# Side-chain replacements in a minibinder against streptococcal MsrB

The target is the MsrB domain of the peptide methionine sulfoxide reductase MsrA/MsrB from Streptococcus pyogenes serotype M3, an enzyme that repairs oxidized methionine.

Target sequence: ATEIKAKLSADEYRVTQKNETEKAFSNRYWDSFDAGIYVDVVTGEPLFSSKDKFESGCGWPSFSRPISPDVVRYKEDKSFNMTRTEVRSRSGNSHLGHVFTDGPKDQGGLRYCINSLSITFIPK

Starting minibinder, 94 residues: RSPVERIREALSAIFGLDEDLAGARSPEEAARRMQEAFRRRGMTRRDLRRAQKRYLGELSPEGQDIFSTIPLQALSGRLTPDAPQALEAIVERQ

Structure prediction before any mutation:
């Protein structure tokens, strides 16, 4: 925890390690569609590809799938009297966001709604 | 003010649904009427983004999360049974 805290900005630490949610429409990647990959801010492991990014209207970056099924883990989240599926990175155990079933049907129907502070963009 | 009144007020401020939600007596009815209003008006994801971008910044991060999530469910026709309780919980916390 102390080593991770020194490695991350305060906001990155709060989002990835304390499960806070960053502000909608005021985060680095919500409207970015540049070609490249998004890696775990803690470990650098690839998590999402720009090829799977889509405009969701939700104010955070949205992806239809992870770059590989094994780079993320799932946990039930019952906060606010609602059952949601939290998505965490396998390598950094970072809170990434949530996955929903309201995504594009032609891409599998899933929407991974991800905090920009949990990822770093690597351009192609 | 009651939870349903706070929910109606927030949704009306974000999406202009004052008439659509007038008289809704429960969080369940308010959520259902929002879904119907989006369908009737032909709302798009772009419309939701535009409306939400203007107003969500006044809410806590948790409020932004819930008031972005549930309208997207409504737009897709996929309100979950627990969506009204989530709206209620978030307005009571604000």
């Amino acid at each position: 925890a102390t080593e991770i805290k020194a490695k991350l900005s305060a906001d990155e630490y709060r989002v990835t390690q304390k499960n806070e949610t960053e502000k909608a429409f005021s985060n680095r990647y919500w409207d970015s569609f540049d070609a490249g990959i998004y890696v775990d801010v803690v470990t650098g492991e690839p998590l999402f590809s720009s090829k799977d990014k889509f405009e969701s209207g939700c104010g955070w970056p949205s992806f239809s799938r992870p770059i590989s099924p094994d780079v993320v883990r799932y946990k039930e989240d019952k906060s606010f009297n609602m059952t949601r599926t939290e998505v965490r990175s396998r390598s950094g155990n970072s809170h990434l966001g949530h996955v929903f079933t309201d995504g594009p049907k032609d891409q599998g129907g899933l929407r991974y709604c991800i905090n920009s502070l949990s990822i770093t963009f690597i351009p192609k | 003010r009651s939870p349903v009144e706070r929910i109606r007020e927030a949704l009306s401020a974000i999406f202009g649904l004052d008439e659509d939600l007038a008289g809704a007596r429960s969080p369940e009815e308010a959520a259902r009427r929002m879904q119907e209003a989006f369908r009737r008006r032909g709302m798009t994801r772009r419309d939701l983004r535009r409306a939400q971008k203007r107003y969500l910044g006044e809410l806590s991060p948790e409020g932004q999360d819930i008031f972005s999530t549930i309208p997207l469910q409504a737009l897709s026709g996929r309100l979950t049974p627990d969506a009204p309780q989530a709206l209620e919980a978030i307005v009571e916390r604000q």

The site consists mostly of loops, with R84, F100 and R111 contributed by the target's strands. It offers nonpolar side chains such as F25, W60, F80 and M82 among polar ones such as E55, N81 and T101. From here on, target residues are labelled as such, and all others belong to the binder.

All structures and binding effects described here are computed predictions, not measurements. Each mutant is made from, and compared with, the best design so far, called the parent.

## Helices 4 to 6 and the loop at position 78

Mutant 1, R45T/Q52V/I66Y/D82T, ranks lower than the starting design. It removes two charges and puts β-branched residues, which generally suit helices poorly, at three helical positions. Neither design can be placed reliably on the target, so contacts cannot explain the difference.

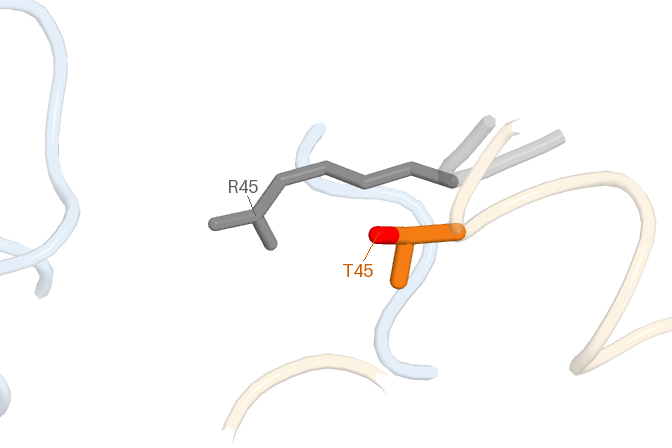
R45T with the old binder laid onto the new pose; close-ups show old side chains in gray, new ones in orange and target residues in blue, though none is near enough here. In every panel, a dashed line is a polar contact in that particular model; the text goes by what most predictions agree on, which may be fewer bonds.

Mutant 2 carries Q52A/D65E/E92A/R93A and also ranks lower. Three long polar side chains shrink to alanine, and the acid at 65 lengthens. The binding position remains uncertain, and the starting design stays the parent.

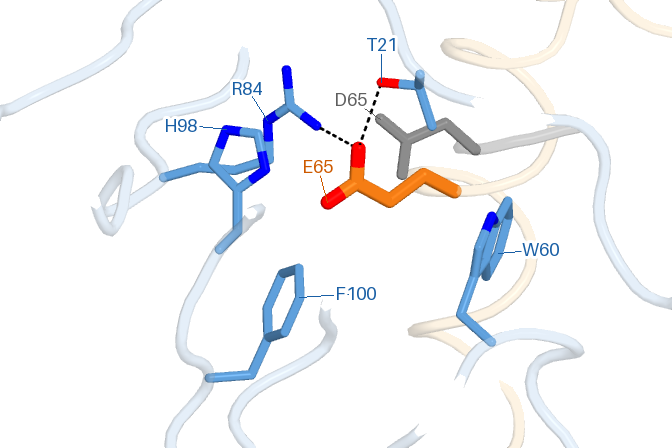
D65E with target T21, W60, R84, H98 and F100.

Mutant 3, R49A/R78Q, is predicted to be advantageous. The binder now has a defined pose: A49 in helix 4 rests against target F25 and G57, while Q78 in a loop hydrogen-bonds to the side chain and backbone of target T101. A methyl group plausibly lets the helix approach more closely than arginine does, and a neutral amide suits the threonine. The two contributions cannot be separated, and both replacements are carried forward.

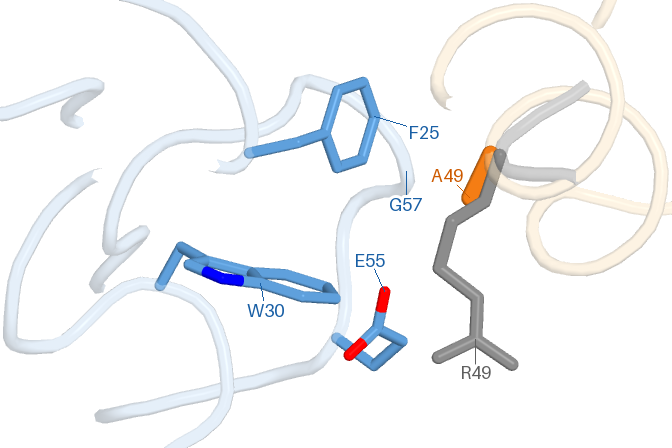
R49A with target F25, W30, E55 and G57.

## Helices 4 and 5 beside target F25 and C58

With A49R/L72P/R93A, mutant 4, the modelled interaction gets weaker. In the parent, A49 meets target F25 and G57, L72 meets target C58, and R93 lies against target F80. With all three changed, the pose becomes uncertain. Added bulk at 49, a proline in helix 5 and lost reach at 93 could each contribute.

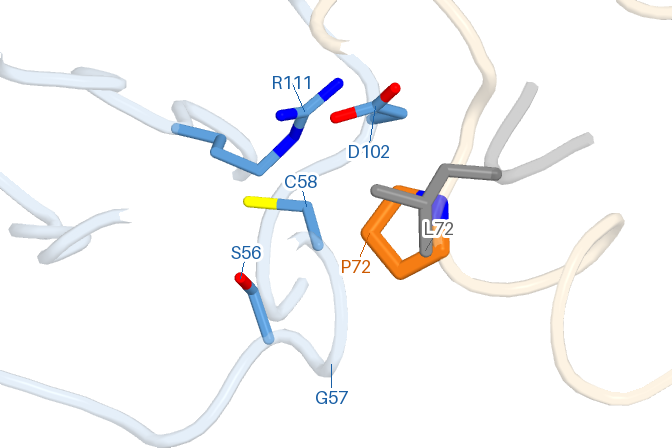
L72P with target S56, G57, C58, D102 and R111.

Mutant 5, L72P/A89E, ranks far lower. L72 had been in contact with target C58, whereas A89 only grazed target F80 and N81; the mutant has no dependable placement. Proline lacks the backbone NH that a helix uses for hydrogen bonding, which makes it the likelier cause, though it is not tested alone.

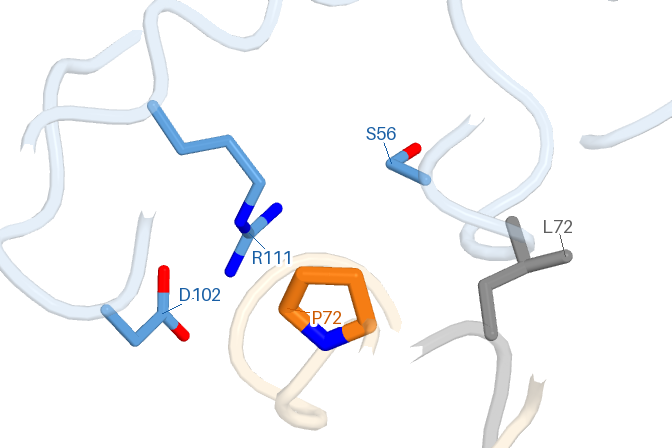
L72P, with the old binder laid onto the new pose, beside target S56, D102 and R111.

Q64D/S68W, mutant 6, is predicted to be severely damaging. In helix 5 of the parent, Q64 touches target A24 and hydrogen-bonds to its backbone, and S68 sits against target C58. The mutant loses the defined pose. Aspartate is shorter than glutamine and lacks its side-chain hydrogen-bond donor, and tryptophan may be too large for the space serine occupies.

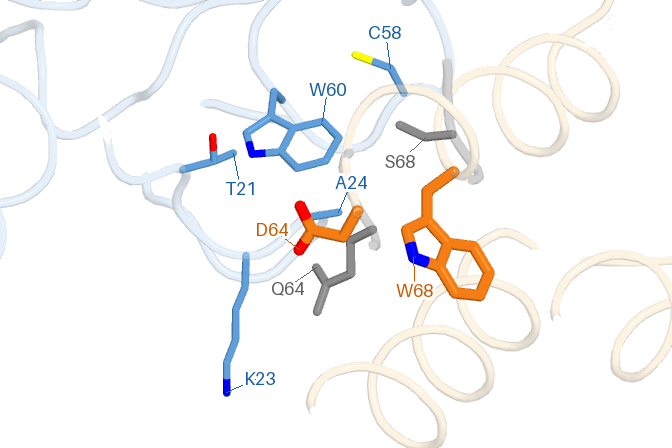
Q64D and S68W with target T21, K23, A24, C58 and W60.

Mutant 7, Q52M/L56M/I90V, ranks lower. Both methionines keep the contact of helix 4 with target F25, and M56 also reaches target W60. However, the shorter V90 lets go of target F80, as does I66, and D65 trades its salt bridge to target R84 for contacts with target T21. The gains apparently do not make up for these losses.

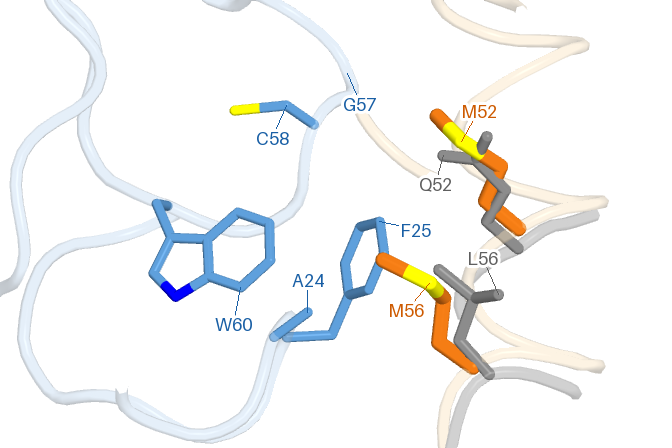
L56M and Q52M with target A24, F25, G57, C58 and W60.

In mutant 8, A49R/Q52M, the modelled interaction weakens. Both parent residues lean on target F25, and after the change the binder's position is unclear. M52 was compatible with a defined pose in mutant 7, so suspicion falls mainly on the arginine at 49.

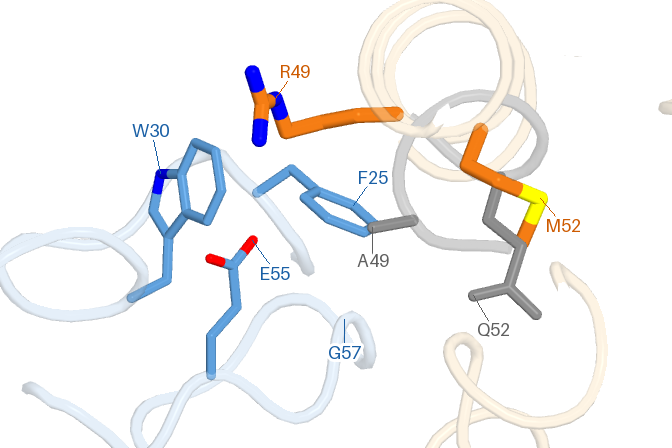
A49R and Q52M with target F25, W30, E55 and G57.

## Helices 5 and 6 and the target loop around F80

Mutant 9, P71A/L72F/Q85S/R93L, ranks far higher. F72 covers target G57 as well as target C58, which leucine already reached. S85 hydrogen-bonds to target N81 through backbone and side chain, where Q85 made only glancing contact, and L93 takes over from arginine against target F80. Elsewhere T69 gains target M82, though Q52 and S68 lose packing and Q78 loses its bond to the backbone of target T101.

A flat ring plausibly suits the exposed backbone at a glycine, and leucine is a natural partner for phenylalanine. Position 71 has no lasting contact before or after, but removing proline may steady helix 5. No single replacement can take the credit, and all four enter the parent.

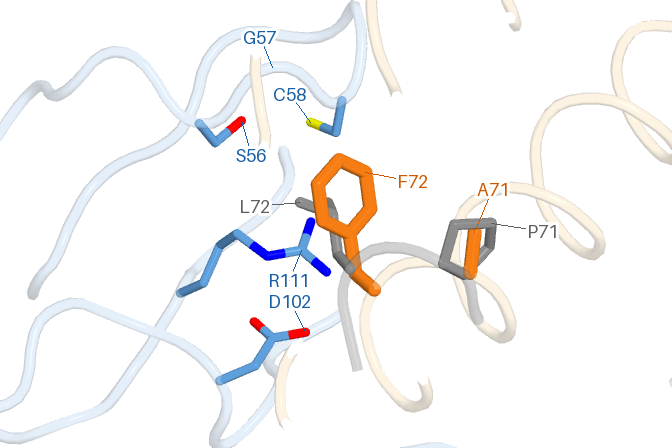
L72F and P71A with target S56, G57, C58, D102 and R111.

Mutant 10, G23S/E58D/F67L/I70V, is predicted to be damaging. Of these positions only I70 engages the target, at M82, and valine hardly reaches it. T69 also loses target F100, and D82 its bond to the backbone of target T83, although R46 gains a salt bridge to target E55. Thinner packing may be responsible, or the other three replacements may act through the binder's fold.

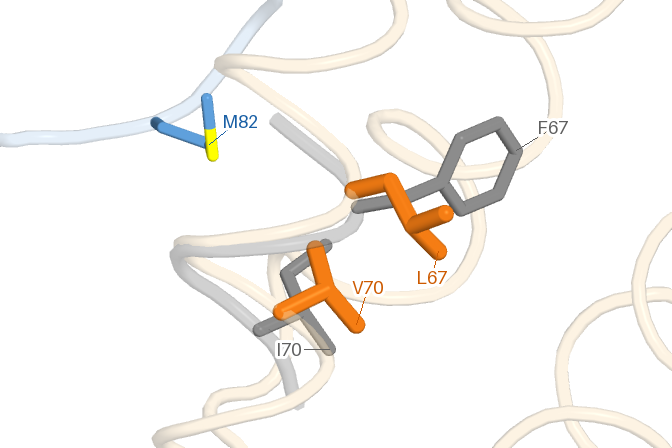
I70V and F67L with target M82.

D18E/D20E/A89E, mutant 11, ranks slightly higher. Positions 18 and 20 in helix 2 make no persistent target contact. A89 touched only target F80; E89 keeps that contact and also lies against target N81 and hydrogen-bonds to it, while S85 gives up a bond to the same asparagine. This trade may be why the gain is small. The result also fits proline being the main problem in mutant 5. All three replacements are kept.

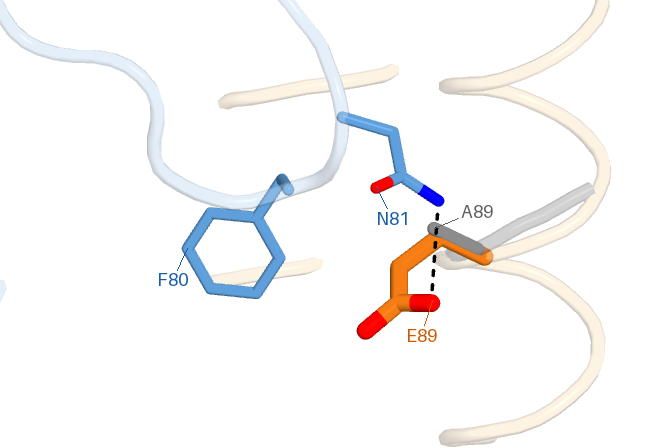
A89E with target F80 and N81.

## Helix 4 and the far end of helix 5

With K53M/L56W/Q73F, mutant 12, the modelled interaction gets much weaker. In the parent, K53 lies along target F25, L56 meets target A24, and Q73 skims target M82. The mutant cannot be positioned with confidence. Its two new aromatic side chains may crowd the interface, outweighing any benefit of added hydrophobic surface.

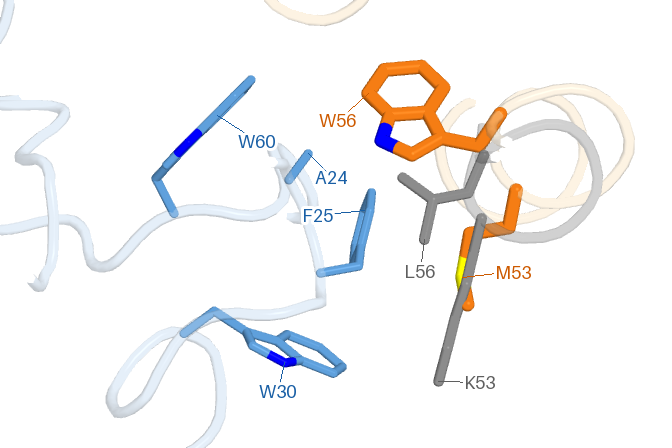
L56W and K53M with target A24, F25, W30 and W60.

Mutant 13, A49V/Q73N/E89H, ranks far below the parent. The binder shifts: V49 keeps target G57 but loses target F25, and N73 brushes target F100 instead of target M82. H89 lies against target T101 and L110, having left target F80 and N81. Even valine may be too bulky at 49, although losing the glutamate's hydrogen bond could also drive the shift.

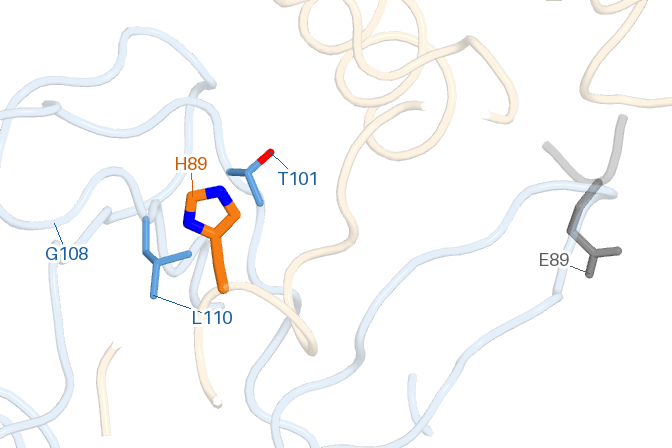
E89H, with the old binder laid onto the new pose, beside target T101, G108 and L110.

Mutant 14, Q52M/L56M/S76A/E92R, ranks lower. M56 loses the contact that leucine made with target A24. Positions 52 and 76 stay at the margin of the interface, and 92 stays off it. Despite new packing by S68 and T69, A49 parts from target F25 and Q78 loses its hydrogen bond to target T101, suggesting that changes at the rim can loosen contacts elsewhere.

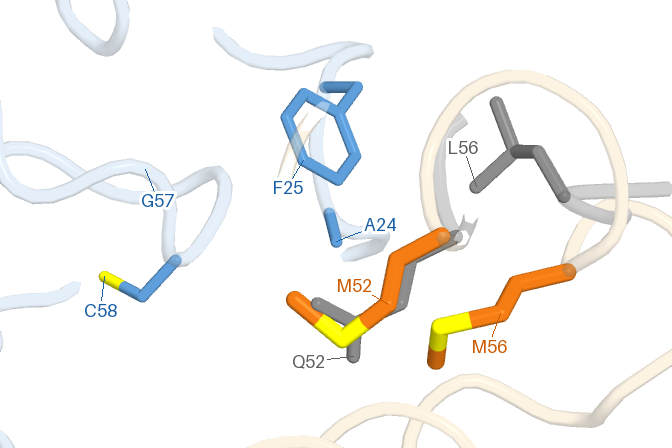
Q52M and L56M with target A24, F25, G57 and C58.

R25S/R32A/L56M/F72P, mutant 15, is predicted to be highly damaging. Positions 25 and 32 have no stable target contact, and residue 56 moves from target A24 to target F25. P72 touches target R111 instead of covering target G57 and C58. Loss of the ring and strain in helix 5 are likely contributors, in line with the earlier mutants carrying proline here.

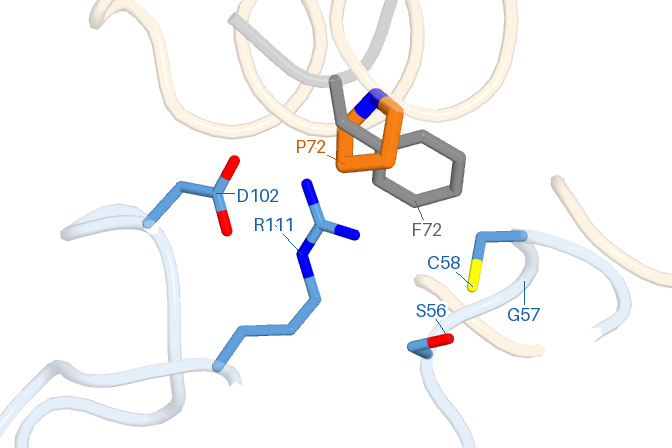
F72P with target S56, G57, C58, D102 and R111.

## Helix 5 facing target M82, R84 and F100

Mutant 16, L56V/I66E/Q73Y/Q78N, ranks far lower. No reliable pose remains. I66 had nestled against target F80 and M82, a nonpolar patch that should suit a carboxylate poorly. The shorter V56 and N78 may also fall short of target A24 and T101, respectively, while tyrosine adds bulk where Q73 just reached target M82.

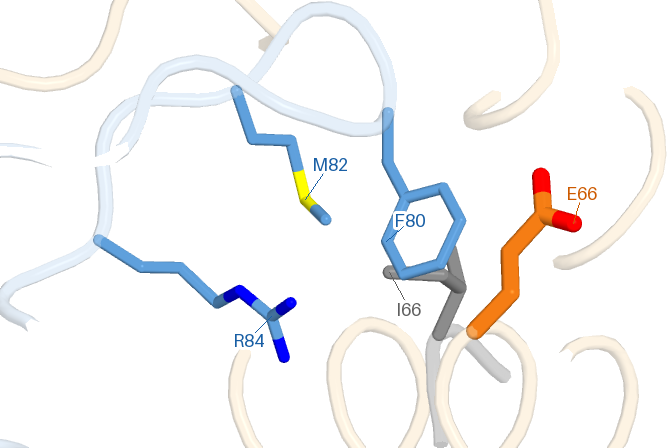
I66E with target F80, M82 and R84.

For mutant 17, Q73L/S76A, the modelled interaction is much weaker. Q73 and S76 make only faint contact with target M82 and D102, respectively, yet making both nonpolar leaves the pose unresolved. The contacts do not explain so large an effect. Mutant 14 retained a pose with A76, which points tentatively to position 73.

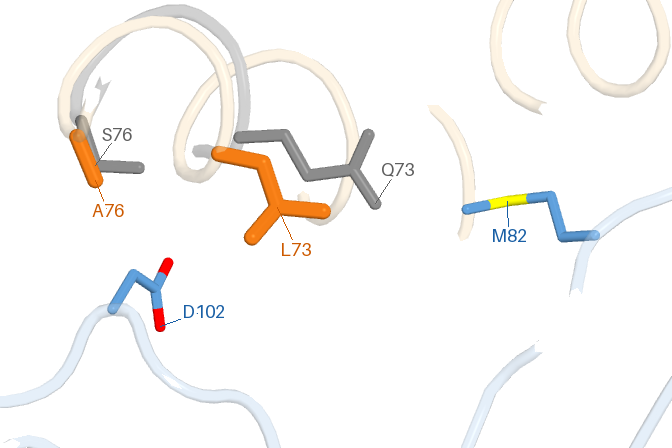
Q73L and S76A with target M82 and D102.

Mutant 18, A49R/K53L/D65H, is predicted to be strongly damaging. R49 keeps target F25 and forms a salt bridge with target E55, but loses target G57; L53 meets target F25 as lysine did. H65 keeps target T21 and spreads over target W60, R84, H98 and F100, with a hydrogen bond replacing aspartate's salt bridge to target R84. L56 and Q64 stop packing against target A24. The new contacts seem a poor exchange for the original charge pair and close fit.

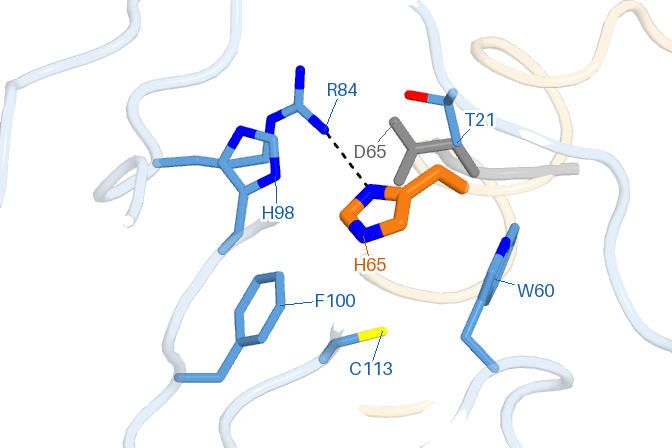
D65H with target T21, W60, R84, H98, F100 and C113.

Mutant 19, R46Y/T69Y, ranks far lower. Y46 still touches target E55 but cannot form arginine's salt bridge. Y69 retains threonine's contacts with target M82 and F100 and adds target R84. Meanwhile R45 exchanges its hydrogen bonds to the backbone of target S56 and D102 for bonding to that of target E55. Either the disturbed polar network or crowding at 69 could account for the drop.

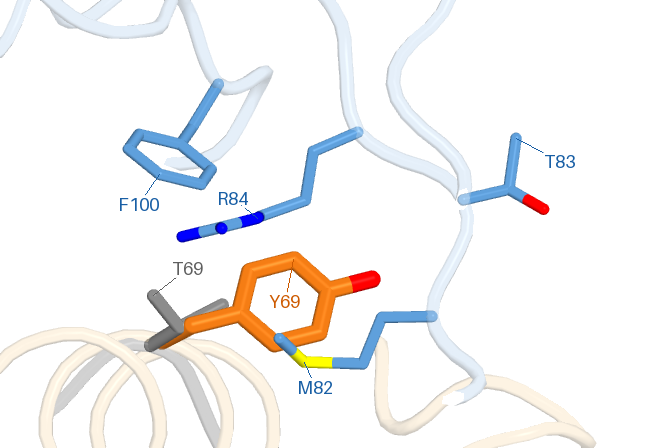
T69Y with target M82, T83, R84 and F100.

## The whole interface

The best design is mutant 11, which ranks far higher than the start and has a confidently predicted interface. It carries D18E/D20E/R49A/P71A/L72F/R78Q/Q85S/A89E/R93L.

Final sequence: RSPVERIREALSAIFGLEEELAGARSPEEAARRMQEAFRRRGMTRRDLARAQKRYLGELSPEGQDIFSTIAFQALSGQLTPDAPSALEEIVELQ

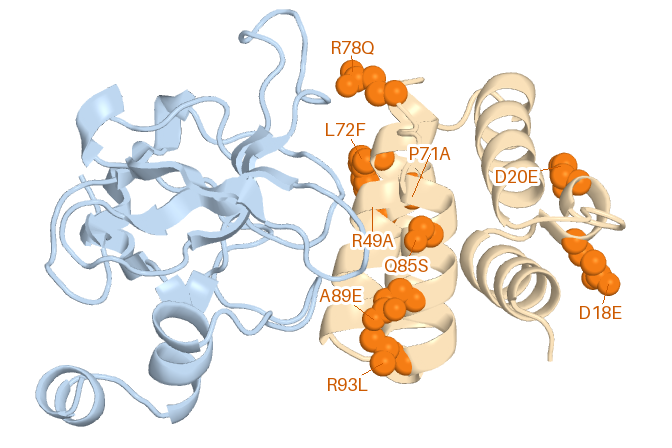
The final complex, with the target in pale blue, the binder in pale orange and side chains that differ from the start as orange spheres.

The predictions favor a binder that covers two nonpolar patches. At target A24, F25, G57 and C58, they prefer a small residue at 49, the aliphatic parts of K53 and L56, and an aromatic ring at 72. At target F80, M82 and F100, they prefer aliphatic I66, I90 and L93 alongside compact T69 and A86.

Around these patches, the favored polar residues have specific partners. R46 pairs with target E55, and D65 with target R84. Q78 hydrogen-bonds to target T101, and E89 to target N81. R45, Q64 and D82 hydrogen-bond to the target's backbone.

The predictions disfavor proline at 72, larger side chains at 49, an acid at 66, shortening I70 or I90, and trading salt bridges for aromatic contacts. Every mutant that replaces L56 or Q73 also ranks lower, even though Q73 hardly meets the target. Because replacements always come in groups, these preferences are inferences, but together they favor side chains of fitting size and charge over ones that merely touch more of the target.